The target is a D-isomer specific 2-hydroxyacid dehydrogenase catalytic domain-containing protein from Comamonadaceae, possibly represented here by a single domain.

Target sequence: MNATDISTGPVREPEQTFTGMRAVVLGATSELASAFASQRMENDLPIDVEIEPDGETERLPAALSGAQIAILAQGTLPIDIATQCSGLLHVIFLSGEPQNHADLKALENMGITPHTLSDPQPSTATGLADAAIEQCRRIVSPTGG

The starting design is a 72-residue minibinder with two helices: QESYDELHILFEKEMKELRELLKKFSSDPALQEIYIEYIRFLREEMKEELEEFQKEEEKKKRKKRKKKKKKK

Computed backbone of the complex, before any changes:
Amino acid sequence: MNATDISTGPVREPEQTFTGMRAVVLGATSELASAFASQRMENDLPIDVEIEPDGETERLPAALSGAQIAILAQGTLPIDIATQCSGLLHVIFLSGEPQNHADLKALENMGITPHTLSDPQPSTATGLADAAIEQCRRIVSPTGG
Amino acid sequence: QESYDELHILFEKEMKELRELLKKFSSDPALQEIYIEYIRFLREEMKEELEEFQKEEEKKKRKKRKKKKKKK
Repeated sequence: MNATDISTGPVREPEQTFTGMRAVVLGATSELASAFASQRMENDLPIDVEIEPDGETERLPAALSGAQIAILAQGTLPIDIATQCSGLLHVIFLSGEPQNHADLKALENMGITPHTLSDPQPSTATGLADAAIEQCRRIVSPTGG
Repeated sequence: QESYDELHILFEKEMKELRELLKKFSSDPALQEIYIEYIRFLREEMKEELEEFQKEEEKKKRKKRKKKKKKK
């Protein structure tokens, strides 16, 4: 029985802190989805994970509804689809060859910032999820705390 | 603050309206370029507003942590 003082890092009250952003992982394998599920962010950034088959780009606007950050694991993001995603501000590419997944110049022309992973690229689902979450942290808190 | 969620809603509404204009004038490259630039501008403004909001929230959290340390 914990009758002790839990002021040293107790779970804060059920107050929800809204960061103003939501993220969606697109095209995740089951392994990558499990890696994201194992991670929790203190910044209250909701990260939804979609396991999408590659050929279904018409579902992307619905999957990205209300999201400001897209984490693209597999598949493509055509510019006409990105245009339909009115709230989208950032795309994080988990591939080492992001140009095969989207027109990076077209994204920048639409005001959507592309982000790539640093070299060397992580080779595990856990490493990829960690890198993607760290990039989300930079976007949400650009000055760092 | 709840007004921040309302800003997101209004911003997305305006972006949808511009997207409709892009579709309506899809065969006019000059208008396409104008609407794309305006869309880019609005996204850049939204990024700036979100960044300012995050700075304000971090400032409030740091004040709370300093009060906890002083209380000790």

The site is largely made of loops, around target residues 18–21, 85–89 and 111–112, bordered by helical residues such as Thr83, Gln84, Met110 and Val140. All structures and effects described here are computed rather than measured. Each variant is compared with the parent sequence, the best design up to that point.

## Variant 1

With K16Y, R40L, R43V and E58T, the design ranks far worse and cannot be placed reliably on the target. In the parent, binder Arg43 hydrogen-bonds to the backbone of target Cys85, Leu88 and Met110, while Arg40 lies against target residues 109–111. Valine's side chain cannot form such bonds, a plausible cause among four simultaneous changes.

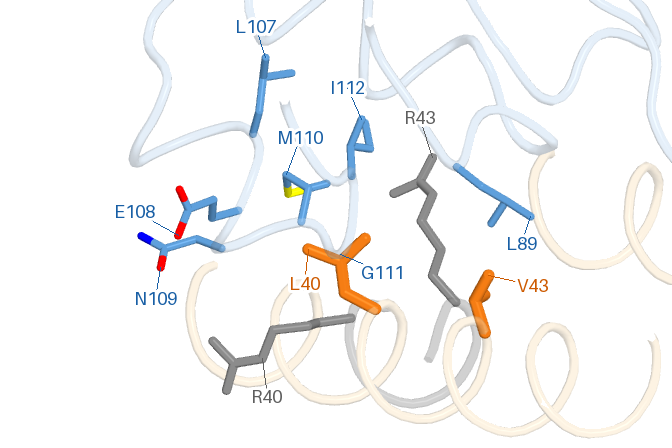
R43V and R40L overlaid on the parent pose near target Leu89 and Met110, with old side chains gray, new ones orange and target residues blue. Only one of the repeated predictions is pictured each time, with dashes for its possible hydrogen bonds; the text counts only contacts that most of the models share.

## Variant 2

R19H and K61F together rank better, giving a new parent sequence. In the first helix, His19 keeps the arginine's contact with target Gln84 but not Thr83, and His8 loses a hydrogen bond to the backbone of target Gly20. Position 61 makes no lasting contact before or after, so the contacts leave the gain unexplained.

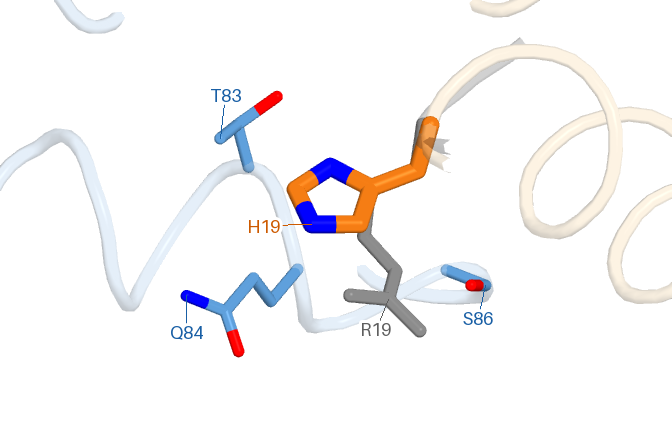
R19H beside target Thr83, Gln84 and Ser86.

## Variant 3

Combining M15S, R43S, L50K and E51Q makes the modelled interface deteriorate sharply, leaving no dependable pose. In the parent, Met15, Leu50 and Glu51 rest on target Ser86, Met21 and Pro142, respectively. Serine is also probably too short to reproduce Arg43's hydrogen bonds, but the effects cannot be separated.

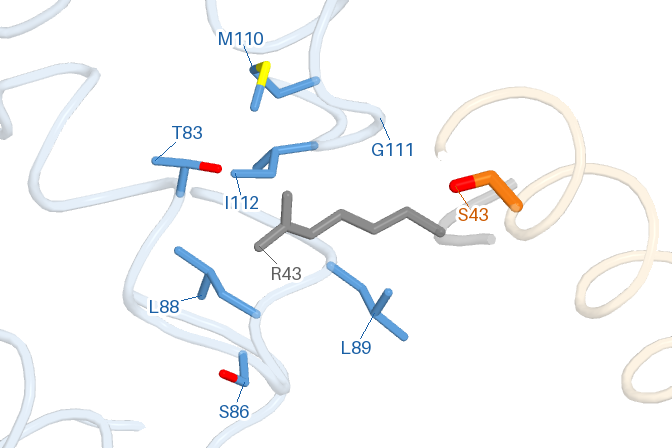
R43S overlaid on the parent pose near target Leu88, Leu89 and Met110.

## Variant 4

The pair R43S and E57K is predicted to bind far worse, again without a settled pose. Binder Glu57 has no stable contact to lose, so suspicion falls on the loss of Arg43, whose guanidinium group can donate hydrogen bonds to several backbone carbonyls at once.

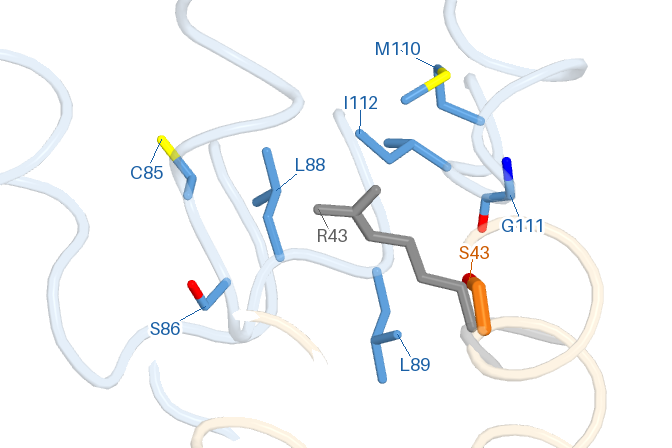
R43S overlaid on the parent pose near target Cys85, Leu88 and Met110.

## Variant 5

E12T alone greatly underperforms in silico. Binder Glu12 lies across target Ser86 and Gly87, whereas threonine reaches only Ser86. The shorter side chain may cover this loop less well, and its β-branching is less favorable in a helix.

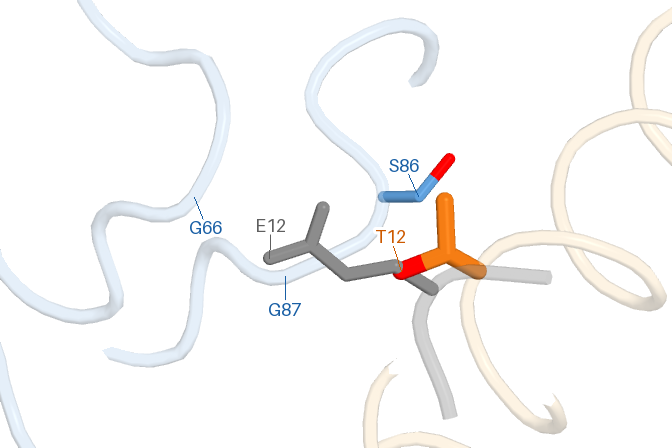
E12T near target Gly66, Ser86 and Gly87.

## Variant 6

For R40N with E57L, predicted affinity is much lower. Asn40 gains hydrogen bonds to the backbone of target Glu108 and Asn109 but gives up the arginine's packing against Met110 and Gly111. Leu57 only grazes target Thr19. The new bonds may not compensate for the lost packing, although neither replacement is isolated.

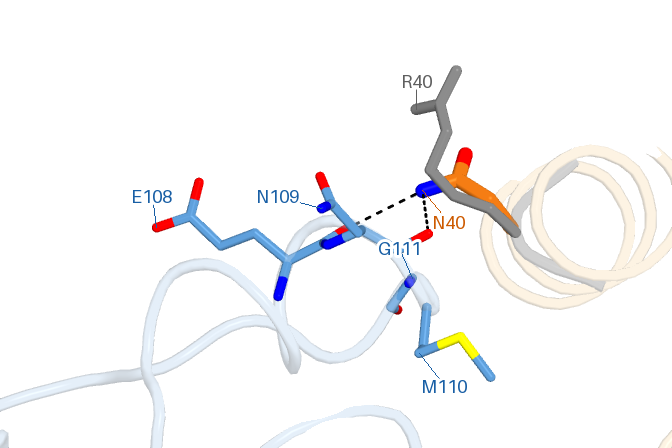
R40N beside target Glu108, Asn109, Met110 and Gly111.

## Variant 7

M46R and Q54M rank far worse, and the binder's placement becomes uncertain. Arginine brings a charge to where binder Met46 meets hydrophobic target Leu89, and methionine cannot reproduce Gln54's hydrogen bond to the backbone of target Val140. Either could be responsible.

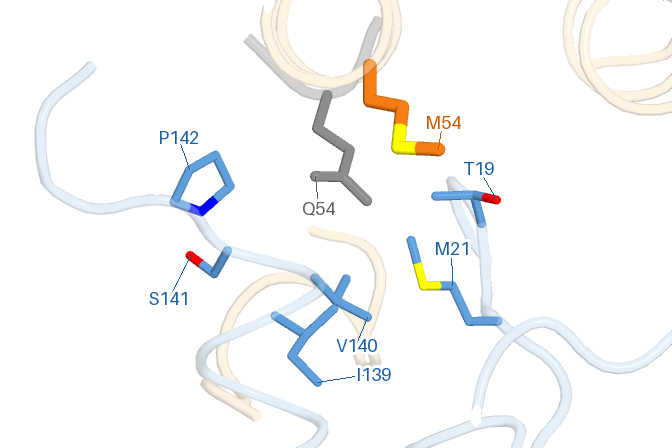
Q54M overlaid on the parent pose near target Thr19, Val140 and Pro142.

## Variant 8

With R40K and E51M, the ranking is essentially unchanged, and the parent is retained. Lys40 still lies on target Met110 and Gly111, though no longer Asn109, and Met51 takes over the contact with Pro142. Elsewhere, binder Glu12 gains a hydrogen bond to the backbone of target Gly66. Long, flexible side chains seem adequate at both replaced positions.

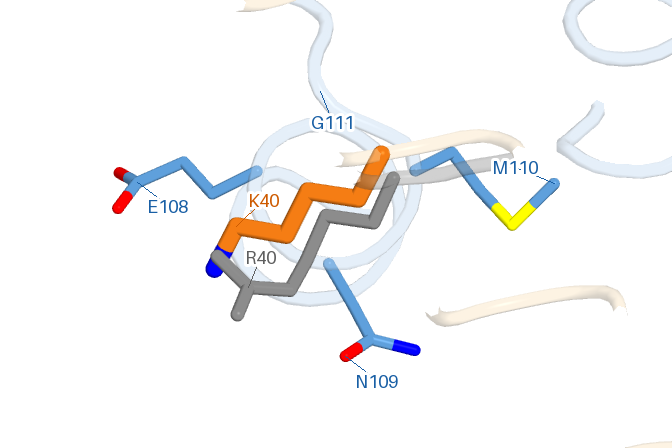
R40K beside target Asn109, Met110 and Gly111.

## Variant 9

R40F with R43H is predicted to bind much worse and yields no reliable complex. Rings replace both binder arginines along target residues 109–112. Histidine can donate a hydrogen bond, but probably lacks the reach to bridge the backbone groups that Arg43 engages.

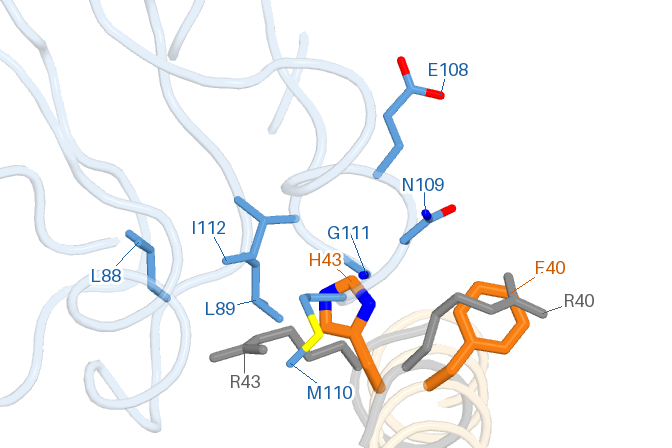
R43H and R40F overlaid on the parent pose near target Leu88, Leu89 and Met110.

## Variant 10

Under M15S alone, the modelled interface deteriorates severely and the pose is no longer well defined. Binder Met15 packs against target Ser86, and a small polar side chain presumably cannot fill that space. This replacement could by itself account for the outcome of variant 3.

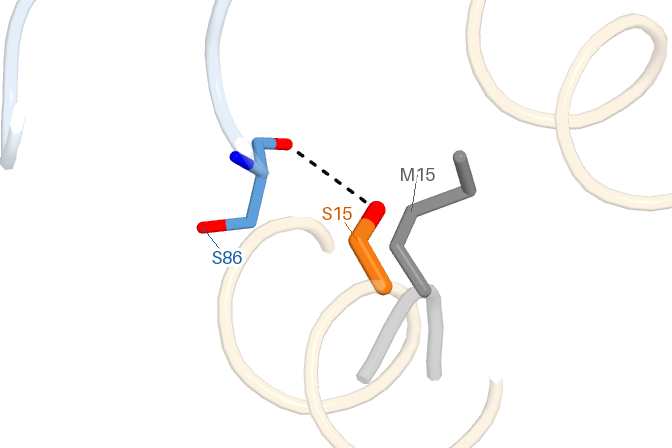
M15S beside target Ser86.

## Variant 11

The set H19T, R40F, M46W and K47Y underperforms heavily in silico, with no trustworthy pose. In the parent, Met46 and Lys47 both rest on target Leu89, and Lys47 hydrogen-bonds to Thr113 and the Gly111 backbone. Bulky rings may crowd this patch, though the changes facing target Gln84 and Met110 could also contribute.

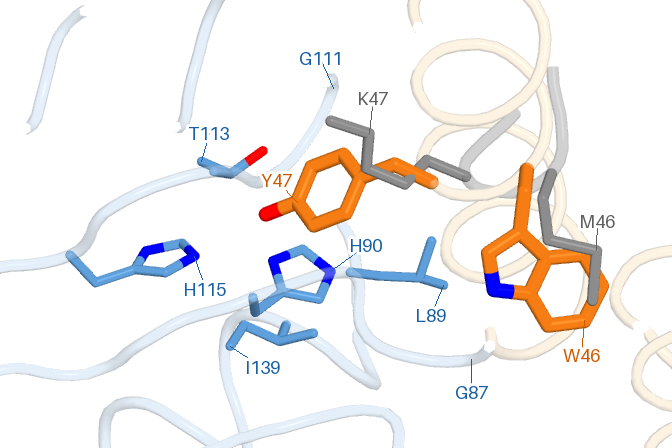
K47Y and M46W overlaid on the parent pose near target Leu89, Gly111 and Thr113.

## Variant 12

R43F by itself ranks far worse and leaves the binder without a clear pose. Phenylalanine could in principle pack against target Leu89 and Ile112, as the arginine does, but its ring donates no hydrogen bonds. Hydrophobic bulk appears insufficient here.

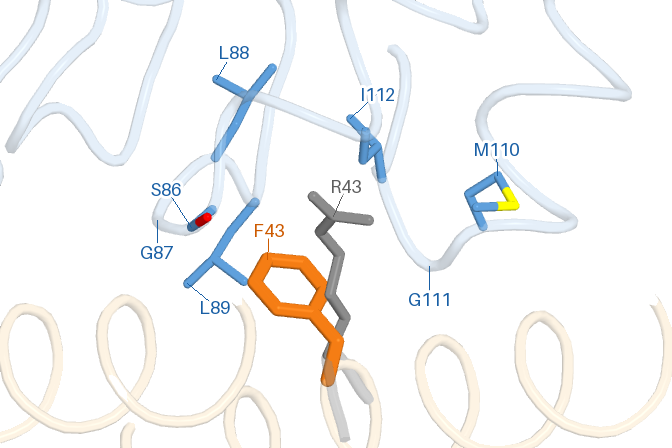
R43F overlaid on the parent pose near target Leu88, Leu89 and Ile112.

## Variant 13

Predicted affinity is lower with R43Y. The binder adopts a different pose, in which Tyr43 lies on target Thr83 and Gln84 and makes none of the arginine's backbone hydrogen bonds. A single hydroxyl apparently cannot hold the original arrangement.

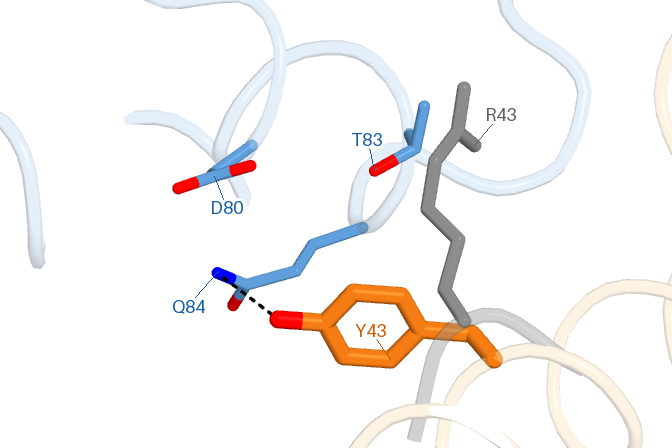
R43Y near target Asp80, Thr83 and Gln84, with the parent binder overlaid on the new pose.

## Variant 14

H8R, I36T, I39M and E57Q jointly outperform the parent in silico and are all carried forward. Gln57 gains a contact with target Phe18, and Thr36 touches Asn109 as well as Met110. Arg8 meets target Gln68 more lightly than histidine does, while Met39, like isoleucine, just brushes Thr83 and Met110. The added contacts may help, but no single replacement can be credited.

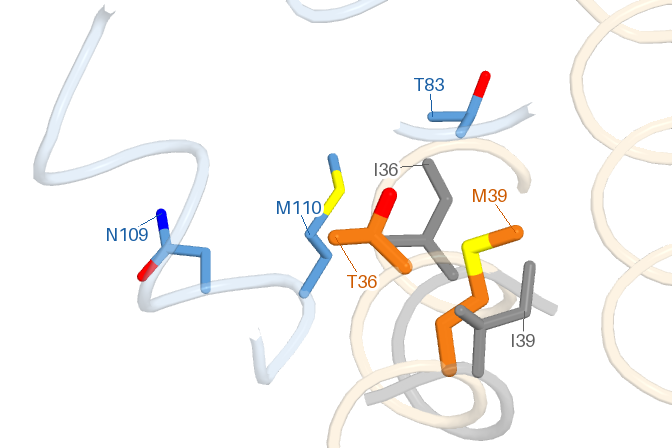
I36T and I39M near target Thr83, Asn109 and Met110.

## Variant 15

R43Y paired with E51Y is predicted to bind far worse, and no convincing pose emerges. A ring replaces the binder glutamate beside target Pro142, and Arg43's hydrogen-bonding group is again removed. Given variant 13, the latter probably explains at least part of the decline.

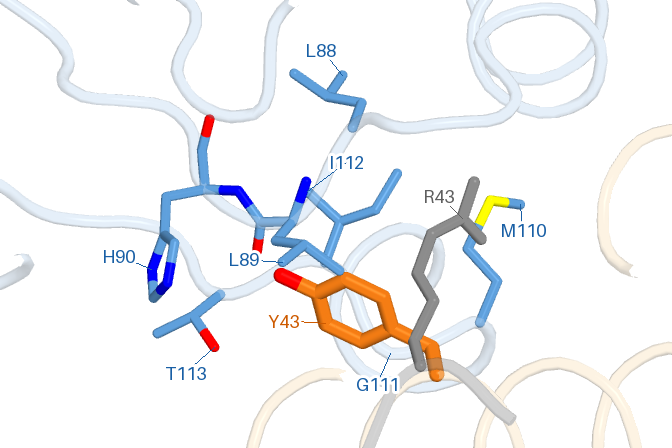
R43Y overlaid on the parent pose near target Leu88, Leu89 and Met110.

## Variant 16

With the reversion T36I, the modelled interface improves, and the replacement is kept. Both side chains touch target Asn109 and Met110, but binder Arg40 now gains a main-chain hydrogen bond with the Met110 backbone. Isoleucine is more hydrophobic and more helix-compatible than threonine, which may seat the second helix better. Variant 14 therefore probably gains despite I36T.

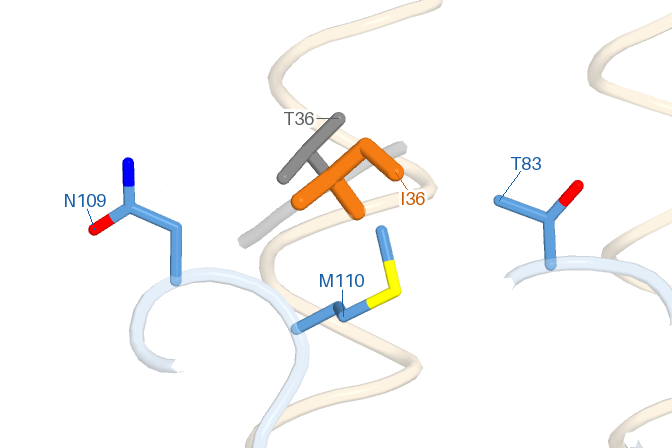
T36I near target Thr83, Asn109 and Met110.

## The resulting design and its interface

The best design is variant 16, which carries H8R, R19H, I39M, E57Q and K61F relative to the start. It ranks far better than the starting design, and its interface is predicted with confidence.

Final sequence: QESYDELRILFEKEMKELHELLKKFSSDPALQEIYIEYMRFLREEMKEELEEFQKEQEKKFRKKRKKKKKKK

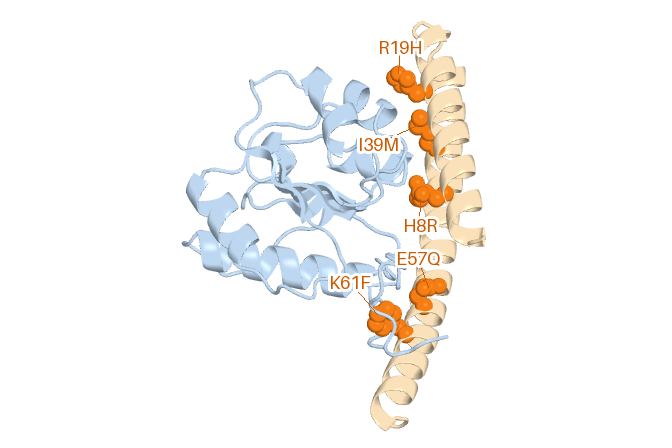
The final complex, with the target pale blue, the binder pale orange and side chains that differ from the start as orange spheres.

The predictions favor, above all, arginine at binder position 43, hydrogen-bonding to the backbone of target Cys85, Leu88 and Met110. Every variant lacking it ranks lower. On the first helix, they favor the long side chains of Glu12 and Met15 over the target's Ser86–Gly87 loop. Against target Met110, they favor hydrophobic isoleucine at position 36 and a long, flexible residue, arginine or lysine, at 40.

Support is less direct for positions changed only in combination. The final model places binder Met46 and Lys47 on target Leu89, Leu50 on Met21, His19 on Thr83 and Gln84, Gln54 on Thr19 and Val140, and Gln57 on Phe18. The predictions argue against short polar residues at positions 12 and 15, threonine at 36 and aromatic substitutes for Arg43, and more tentatively against rings or asparagine at 40 and added charge or bulk beside target Leu89.